Editing a minibinder against Protein SCO1/2

The target is Protein SCO1/2 from Paraburkholderia.

Target sequence: MGLVTPPIRLDDYWVIDQSGQKQLLTDLLHRKVTALQTIYTGCSSVCPLQGALFSTVQQRISQLQHRYPVQLVSIGIDPLSDSPPALHAWLKRFQAGPEWWAATPTLQDVDRMRTALSGSTLPLGNIADHSTQIYCFDANAMLRWRSDDLPRADQVCEVLGALGRV

Starting binder sequence: SQPAMVSMIVTFLSEQFDDLEEGKAHARRIGMSVVRAAGGELEDPEDYYRAVIERAIADYEEAVRRNQ

Co-folded model of the target and the binder:
């Protein structure tokens, strides 16, 4: 599994980043190749592995041959608790560099965004059971690849490299 | 538990690298960053978590050796 065919263009979603700035998600994805994860900063179970995964991918970005900048994005799924300070602390915990940023959708947009990312028509689950999927976007903000669950870092890097060469 | 979470993170990180020494170095760096971020919320001394990290790395090395 993995390839998203046809590619998906996300709707506009307002997000608030770790600095407290309100932005449109699609504007931040354009002209960059992106690996995106959804997180819940209050999660003590599988969410630390998501951070560990991105810390590994980040270390390898400089080794990729790419025409577009490569970035890592962590999106909070609980707007009430995944505040800008909580996102900043998450990034610092895993030693995020400048290519790795975090943001949380507004309360109005979060469920619609989660549904669009998953591609499923089934109801969204409890936030404690959130997806460990990684979502990869090309430089035109089109979703091109989706993992089944938490992938290996080398698989993510392979996808980012492929998307970055075109 | 905190030690189990740290061990899980370190094992996961070690597994992500073909180069064993690169994996160990990254696992130590991130493992200690996670520990230090907890700060005063740690239930045990920081040196205990250093030992947890080294034990997880050693266990991973042994598992790799057994599968060769």
């Amino acid at each position: 599994m993995g390839l998203v065919t046809p590619p998906i263009r996300l709707d506009d979603y307002w997000v608030i980043d770790q600095s407290g700035q309100k932005q449109l998600l699609t504007d931040l994805l354009h002209r960059k190749v992106t690996a995106l994860q959804t997180i819940y900063t209050g999660c003590s179970s599988v969410c630390p592995l998501q951070g560990a995964l991105f810390s590994t991918v980040q270390q390898r970005i400089s080794q990729l041959q790419h025409r577009y900048p490569v970035q890592l994005v962590s999106i909070g799924i609980d707007p009430l608790s995944d505040s800008p300070p909580a996102l900043h602390a998450w990034l610092k915990r895993f030693q995020a560099g400048p290519e790795w940023w975090a943001a949380t959708p507004t309360l109005q947009d979060v469920d619609r965004m989660r549904t669009a990312l998953s591609g499923s028509t089934l109801p969204l689950g409890n936030i404690a059971d959130h997806s460990t999927q990684i979502y990869c976007f090309d430089a035109n903000a089109m979703l091109r690849w989706r993992s089944d669950d938490l992938p290996r870092a080398d698989q993510v890097c392979e996808v980012l490299g492929a998307l970055g060469r075109v | 538990s905190q030690p189990a979470m740290v061990s899980m993170i370190v094992t996961f990180l070690s597994e992500q690298f073909d180069d064993l020494e690169e994996g160990k170095a990254h696992a130590r760096r991130i493992g200690m960053s996670v520990v230090r971020a907890a700060g005063g919320e740690l239930e045990d001394p920081e040196d205990y978590y250093r030992a947890v990290i080294e034990r997880a790395i050693a266990d991973y090395e042994e598992a790799v050796r057994r599968n060769q």

Every structure and every verdict on binding here comes from computation, not from experiment.

The starting binder serves as the reference, and the first variant gives it the edit M8R. Met8, in the binder's first helix, rests against the target's Leu49. The variant underperforms by a wide margin in silico, and the model cannot place it reliably on the target. A charged side chain is plausibly a poorer partner for leucine than nonpolar methionine is.

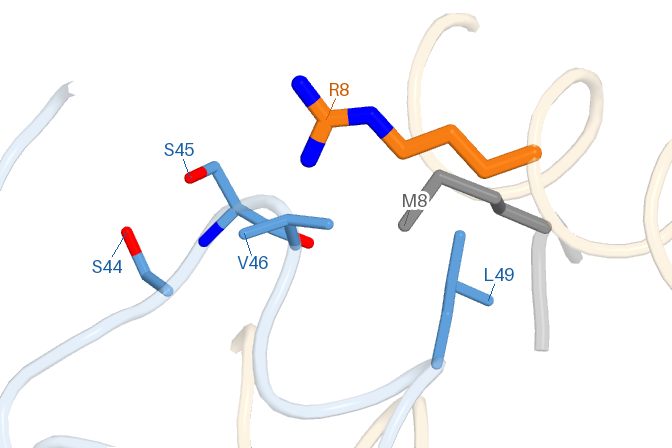
M8R, with the old side chain in gray, the new one in orange, and target residues Ser44, Ser45, Val46 and Leu49 in blue. Here and below, any dashes link polar atoms that lie close in one sampled model; the text follows the consensus of the predictions, so the two can differ.

The next variant combines E15S and H26F. The backbone of binder Glu15 hydrogen-bonds to target Arg152, while His26, in the binder's second helix, hydrogen-bonds to target Ser55, Thr56 and Gln59. The pair is predicted to be very harmful, and no dependable complex emerges. Serine retains a backbone that could make the bond, but phenylalanine lacks histidine's ring nitrogens. That makes H26F the likelier cause, although it is not tested alone.

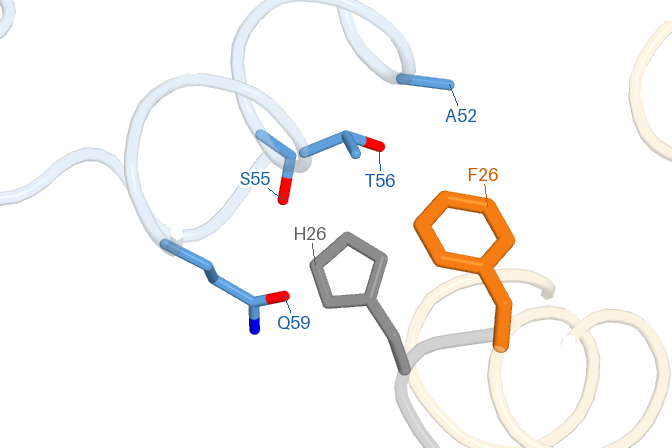
H26F beside target residues Ala52, Ser55, Thr56 and Gln59.

M8G and H26N together alter the methionine on target Leu49 and the histidine among target Ser55, Thr56 and Gln59. By the model, this variant is much less likely to bind, and its position is uncertain. Glycine offers no side chain for packing and tends to destabilize helices. Asparagine can form hydrogen bonds, but may not match the reach of the histidine ring.

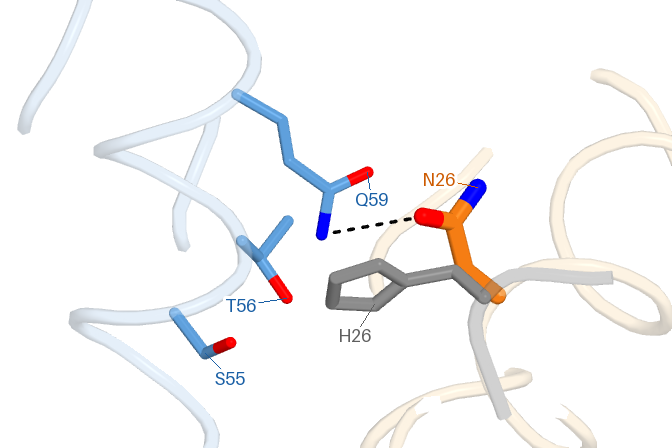
H26N with target residues Ser55, Thr56 and Gln59.

Another variant carries F12V, Q16Y and H26T. Binder Phe12 lies in a nonpolar patch formed by the target's Leu49, Ala52, Leu53 and Leu150. Binder Gln16 hydrogen-bonds to the backbone of target Ala153 and, through its own backbone, to target Arg60, while His26 has the polar partners already described. The result is far inferior by the score, with no trustworthy contacts to inspect. Valine probably underfills the patch, and the other two edits may disrupt hydrogen bonds.

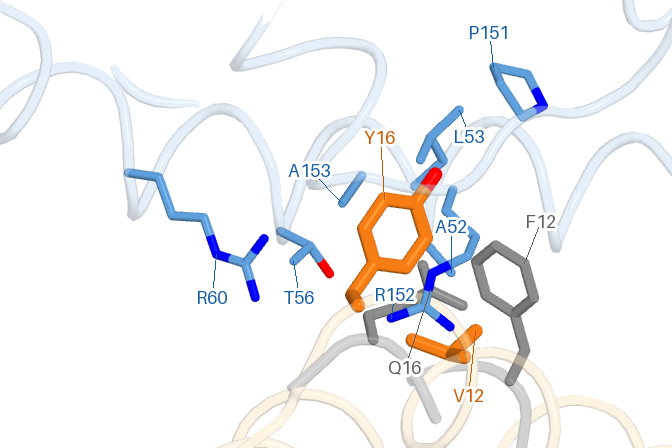
Q16Y and F12V, overlaid on the earlier design's pose, near target residues Ala52, Leu53, Thr56, Arg60 and Ala153.

The edits M5E, I9V and I30S involve both contacting helices. Binder Met5 and Ile9 lean on target Pro48, and binder Ile30 sits against target Ser55, Phe94 and Gln95. This combination underperforms heavily in silico and finds no convincing placement. Each edit removes nonpolar surface, a plausible shared explanation, but their separate costs are unknown.

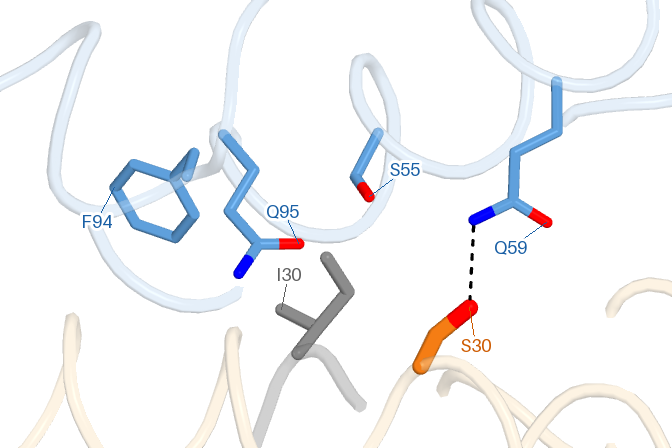
I30S among target residues Ser55, Gln59, Phe94 and Gln95.

F17E, E22S and I30H come next. Phe17, in a binder loop, contacts target Thr56 and Arg60, binder Glu22 only grazes target Gln59, and Ile30 occupies its site by target Phe94. The model rates binding as far less likely and leaves the arrangement unresolved. Exchanging two hydrophobic side chains for polar ones may sacrifice packing without supplying useful hydrogen bonds.

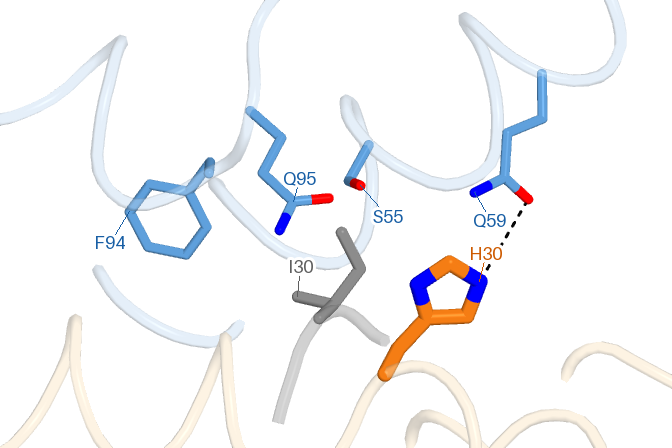
I30H facing target residues Ser55, Gln59, Phe94 and Gln95.

A variant with M8R, F12W and I30V changes the two binder residues on target Leu49 and the isoleucine beside target Phe94. It is greatly inferior by the score, and its modelled contacts are unreliable. Tryptophan might crowd the nonpolar patch and valine might leave a gap. However, M8R alone is already very costly in this reference, so little can be concluded about either.

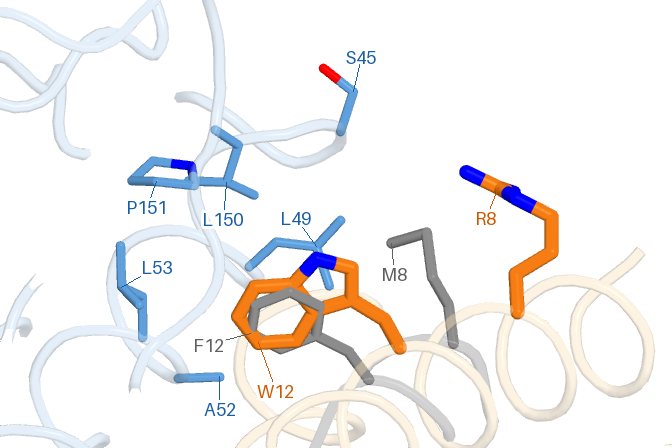
F12W and M8R near target residues Ser45, Leu49, Ala52, Leu53 and Leu150.

F12L, F17L and E22Q replace the binder's ring in the nonpolar patch, its ring on target Thr56 and Arg60, and its glutamate near target Gln59. Together they are predicted to be strongly harmful, leaving no well-defined complex. Leucine is hydrophobic too, so the size or flatness of phenylalanine may matter, though the lost charge at binder position 22 could also contribute.

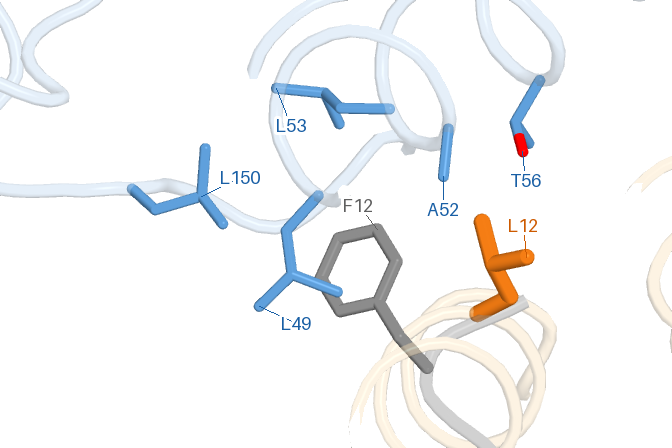
F12L, superimposed on the earlier design's pose, with target residues Leu49, Ala52, Leu53, Thr56 and Leu150.

The single edit D44E lengthens an acidic side chain in a binder loop, where Asp44 has no lasting contact with the target. The variant outperforms the reference in silico. Glu44 has no regular target partner either, so direct contacts do not explain the gain. D44E is carried forward, and this variant becomes the reference.

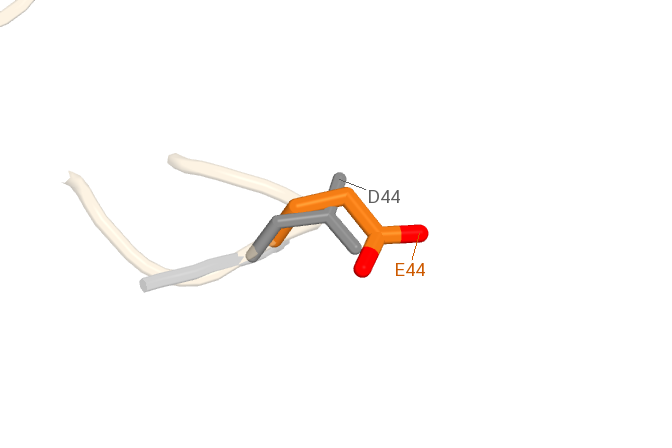
D44E, with no target residue near enough to draw.

L13F, F17W and A37S are applied to this reference, in which binder Leu13 touches target Ala52, Phe17 touches target Thr56, and Ala37 touches target Arg93. The variant is far inferior by the score, and the model settles on no credible placement. Two enlarged side chains may overfill a close fit, while serine is less favorable in a helix than alanine.

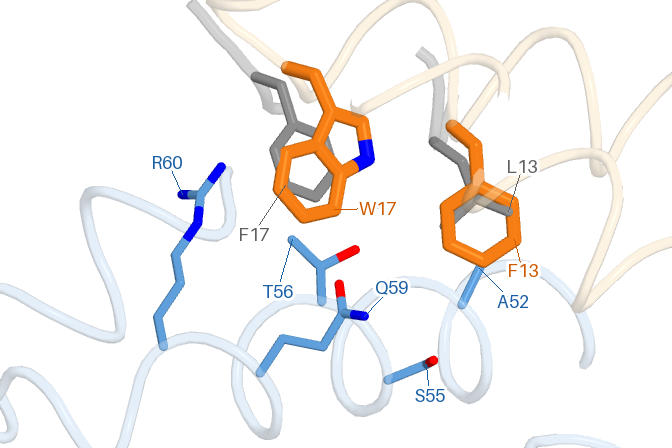
F17W and L13F alongside target residues Ala52, Ser55, Thr56, Gln59 and Arg60.

A38N changes an alanine in the binder's second helix that makes no consistent target contact. The edit is predicted to be harmful. Asn38 just brushes target Arg93, and elsewhere binder Gln16 stops packing against target Thr56. Asparagine's weak preference for helices may unsettle the fit more than such a light contact can repay.

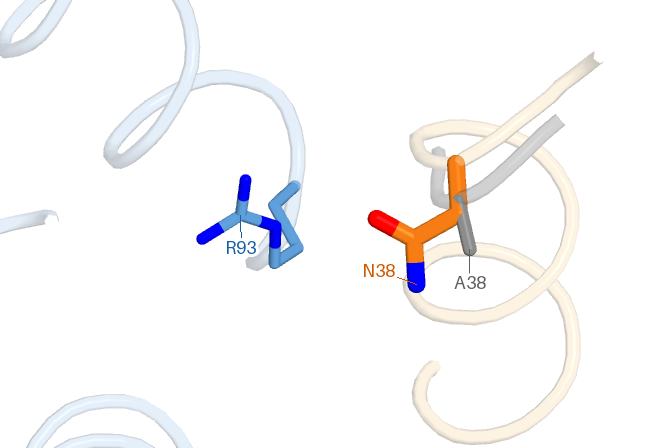
A38N next to target Arg93.

S33Q replaces a binder serine that hydrogen-bonds to the backbone of target Arg93 and lies against target Gln95. This one edit makes binding much less likely, by the model, and no reliable complex is obtained. Serine's short reach implies a close approach to the target backbone. Glutamine, although also polar, is probably too long for that space.

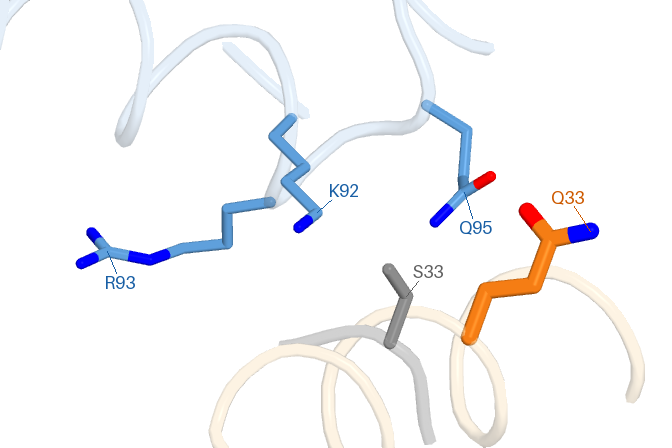
S33Q with target residues Lys92, Arg93 and Gln95.

E22W and A37Q fall toward opposite ends of the binder's second helix. In the current reference, Glu22 hydrogen-bonds to target Gln59 and Ala37 rests on target Arg93. The variant underperforms severely in silico. Trp22 finds no stable partner, and Gln37 lies against target Lys92 instead. Binder His26 and Arg29 also lose their hydrogen bonds to target Gln59, and binder Gln16 loses its packing on target Thr56. The broken network around Gln59 is a likely cause, but either edit could be responsible.

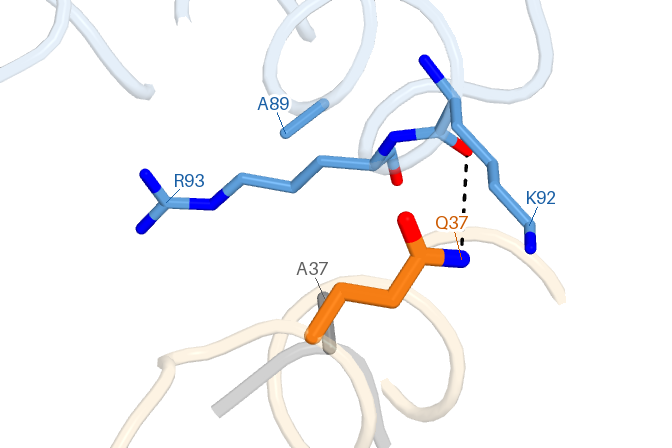
A37Q near target residues Ala89, Lys92 and Arg93.

M8R is now made in the reference containing D44E, again replacing the methionine on target Leu49. The variant is inferior by the score, though the drop is smaller than before. This time the complex can be interpreted, and Arg8 still lies against target Leu49. Arginine's hydrocarbon stem can presumably mimic part of methionine, while its charged tip remains poorly suited to the site.

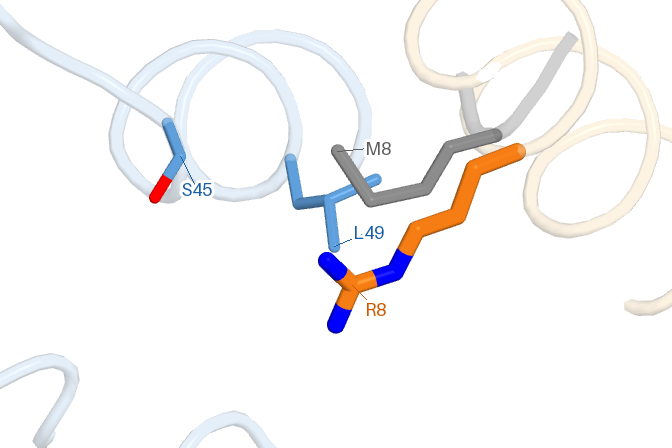
M8R beside target residues Ser45 and Leu49.

S7T and A63E alter the binder's first and third helices, at positions with no persistent target contact. The pair is predicted to be helpful. Neither Thr7 nor Glu63 engages the target, so the contacts offer no explanation, and the credit cannot be divided. Both edits join D44E in the reference.

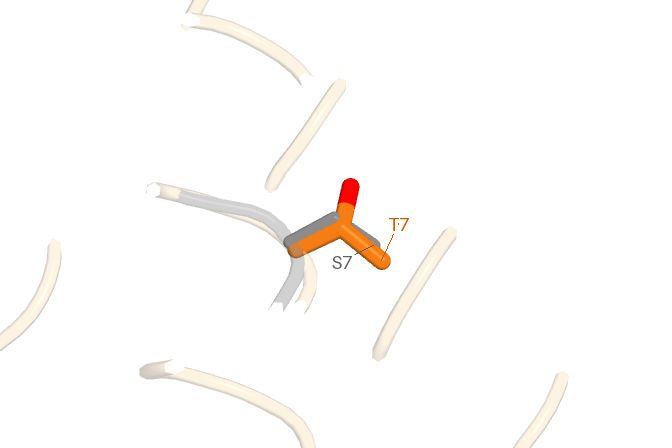
S7T, with no target residue within drawing range.

S14L, Y48F and A58D change one residue in the binder's first helix and two in its third, none regularly touching the target. By the model, the variant is more likely to bind. The new side chains gain no steady target partners, and binder Arg29 even loses a hydrogen bond to target Gln95. An effect on the binder's own fold is possible, but the contacts do not account for the result. All three edits pass into the reference.

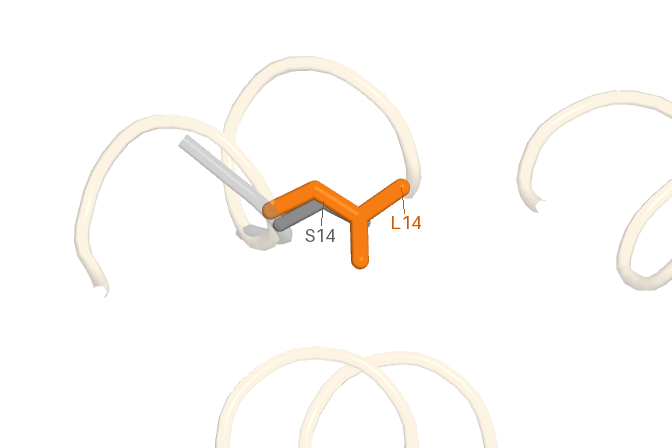
S14L, with no target residue close enough to appear.

R29S, I30F and S33Y cluster on the binder's second helix. Arg29 hydrogen-bonds to target Gln59, Ile30 meets target Ser55 and Phe94, and Ser33 bonds to the backbone of target Arg93; all three also touch target Gln95. The variant underperforms by a large margin in silico, with no secure placement. Serine probably cannot span arginine's distance, and two new aromatic rings may hold the helix away from the target.

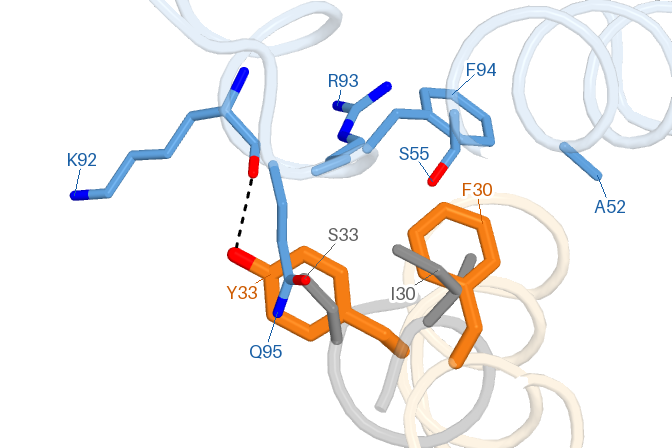
I30F and S33Y among target residues Ser55, Arg93, Phe94 and Gln95.

Q16T shortens binder Gln16, which in this reference packs against target Thr56 and Ala153, hydrogen-bonds to the Ala153 backbone, and bonds through its own backbone to target Arg60. The edit is predicted to be very harmful. Thr16 keeps the Arg60 bond and still touches Ala153, but loses the Ala153 hydrogen bond and the Thr56 packing. Glutamine's length and terminal amide therefore appear important, and the reference keeps it.

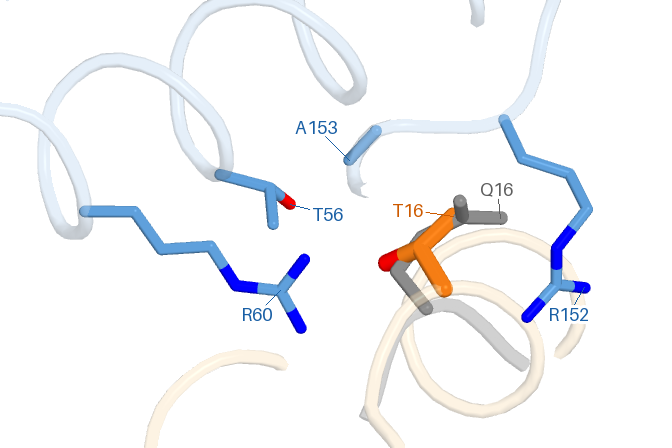
Q16T with target residues Thr56, Arg60, Arg152 and Ala153.

The best design overall carries S7T, S14L, D44E, Y48F, A58D and A63E. It is far superior to the starting binder by the score, and its interface is modelled with confidence.

Final binder sequence: SQPAMVTMIVTFLLEQFDDLEEGKAHARRIGMSVVRAAGGELEEPEDFYRAVIERAIDDYEEEVRRNQ

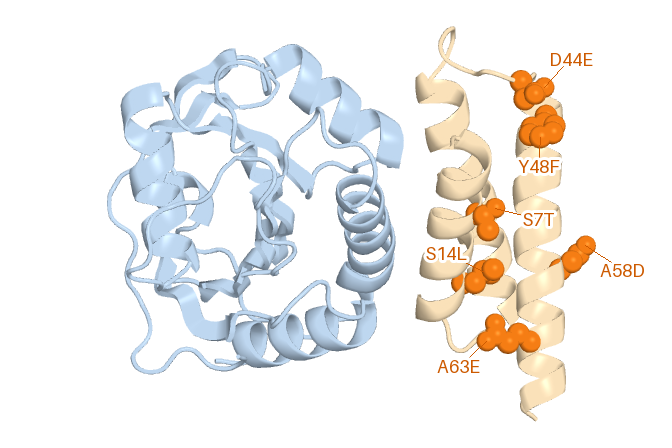
The whole final complex, with the target in pale blue, the binder in pale orange, and side chains that differ from the start as orange spheres.

Against this target, the predictions favor a nonpolar face on the binder's first helix: Met5 and Ile9 on target Pro48, Met8 on target Leu49, Leu13 on target Ala52, and Phe12 across target Leu49, Ala52, Leu53 and Leu150. Just beyond it, they favor a long amide side chain, Gln16, that reaches the backbone of target Ala153, with binder Phe17 covering target Thr56 and the binder's backbone bonding to target Arg60 and Arg152.

On the binder's second helix, the favored arrangement has polar Glu22, His26 and Arg29 converging on target Gln59, and nonpolar Ile30 and Val34 against target Phe94. Small Ser33 and Ala37 fit beside target Arg93. The evidence is most direct for binder Met8, Gln16 and Ser33, each edited alone; the rest comes from combined edits or modelled contacts.

The predictions argue against arginine at binder position 8, a shorter side chain at 16, a longer one at 33 and asparagine at 38, and against combinations that strip nonpolar packing, add bulk or disturb the bonds to target Gln59. Every gain comes from positions without steady target contacts, so they favor preserving the contacting residues and varying the scaffold around them.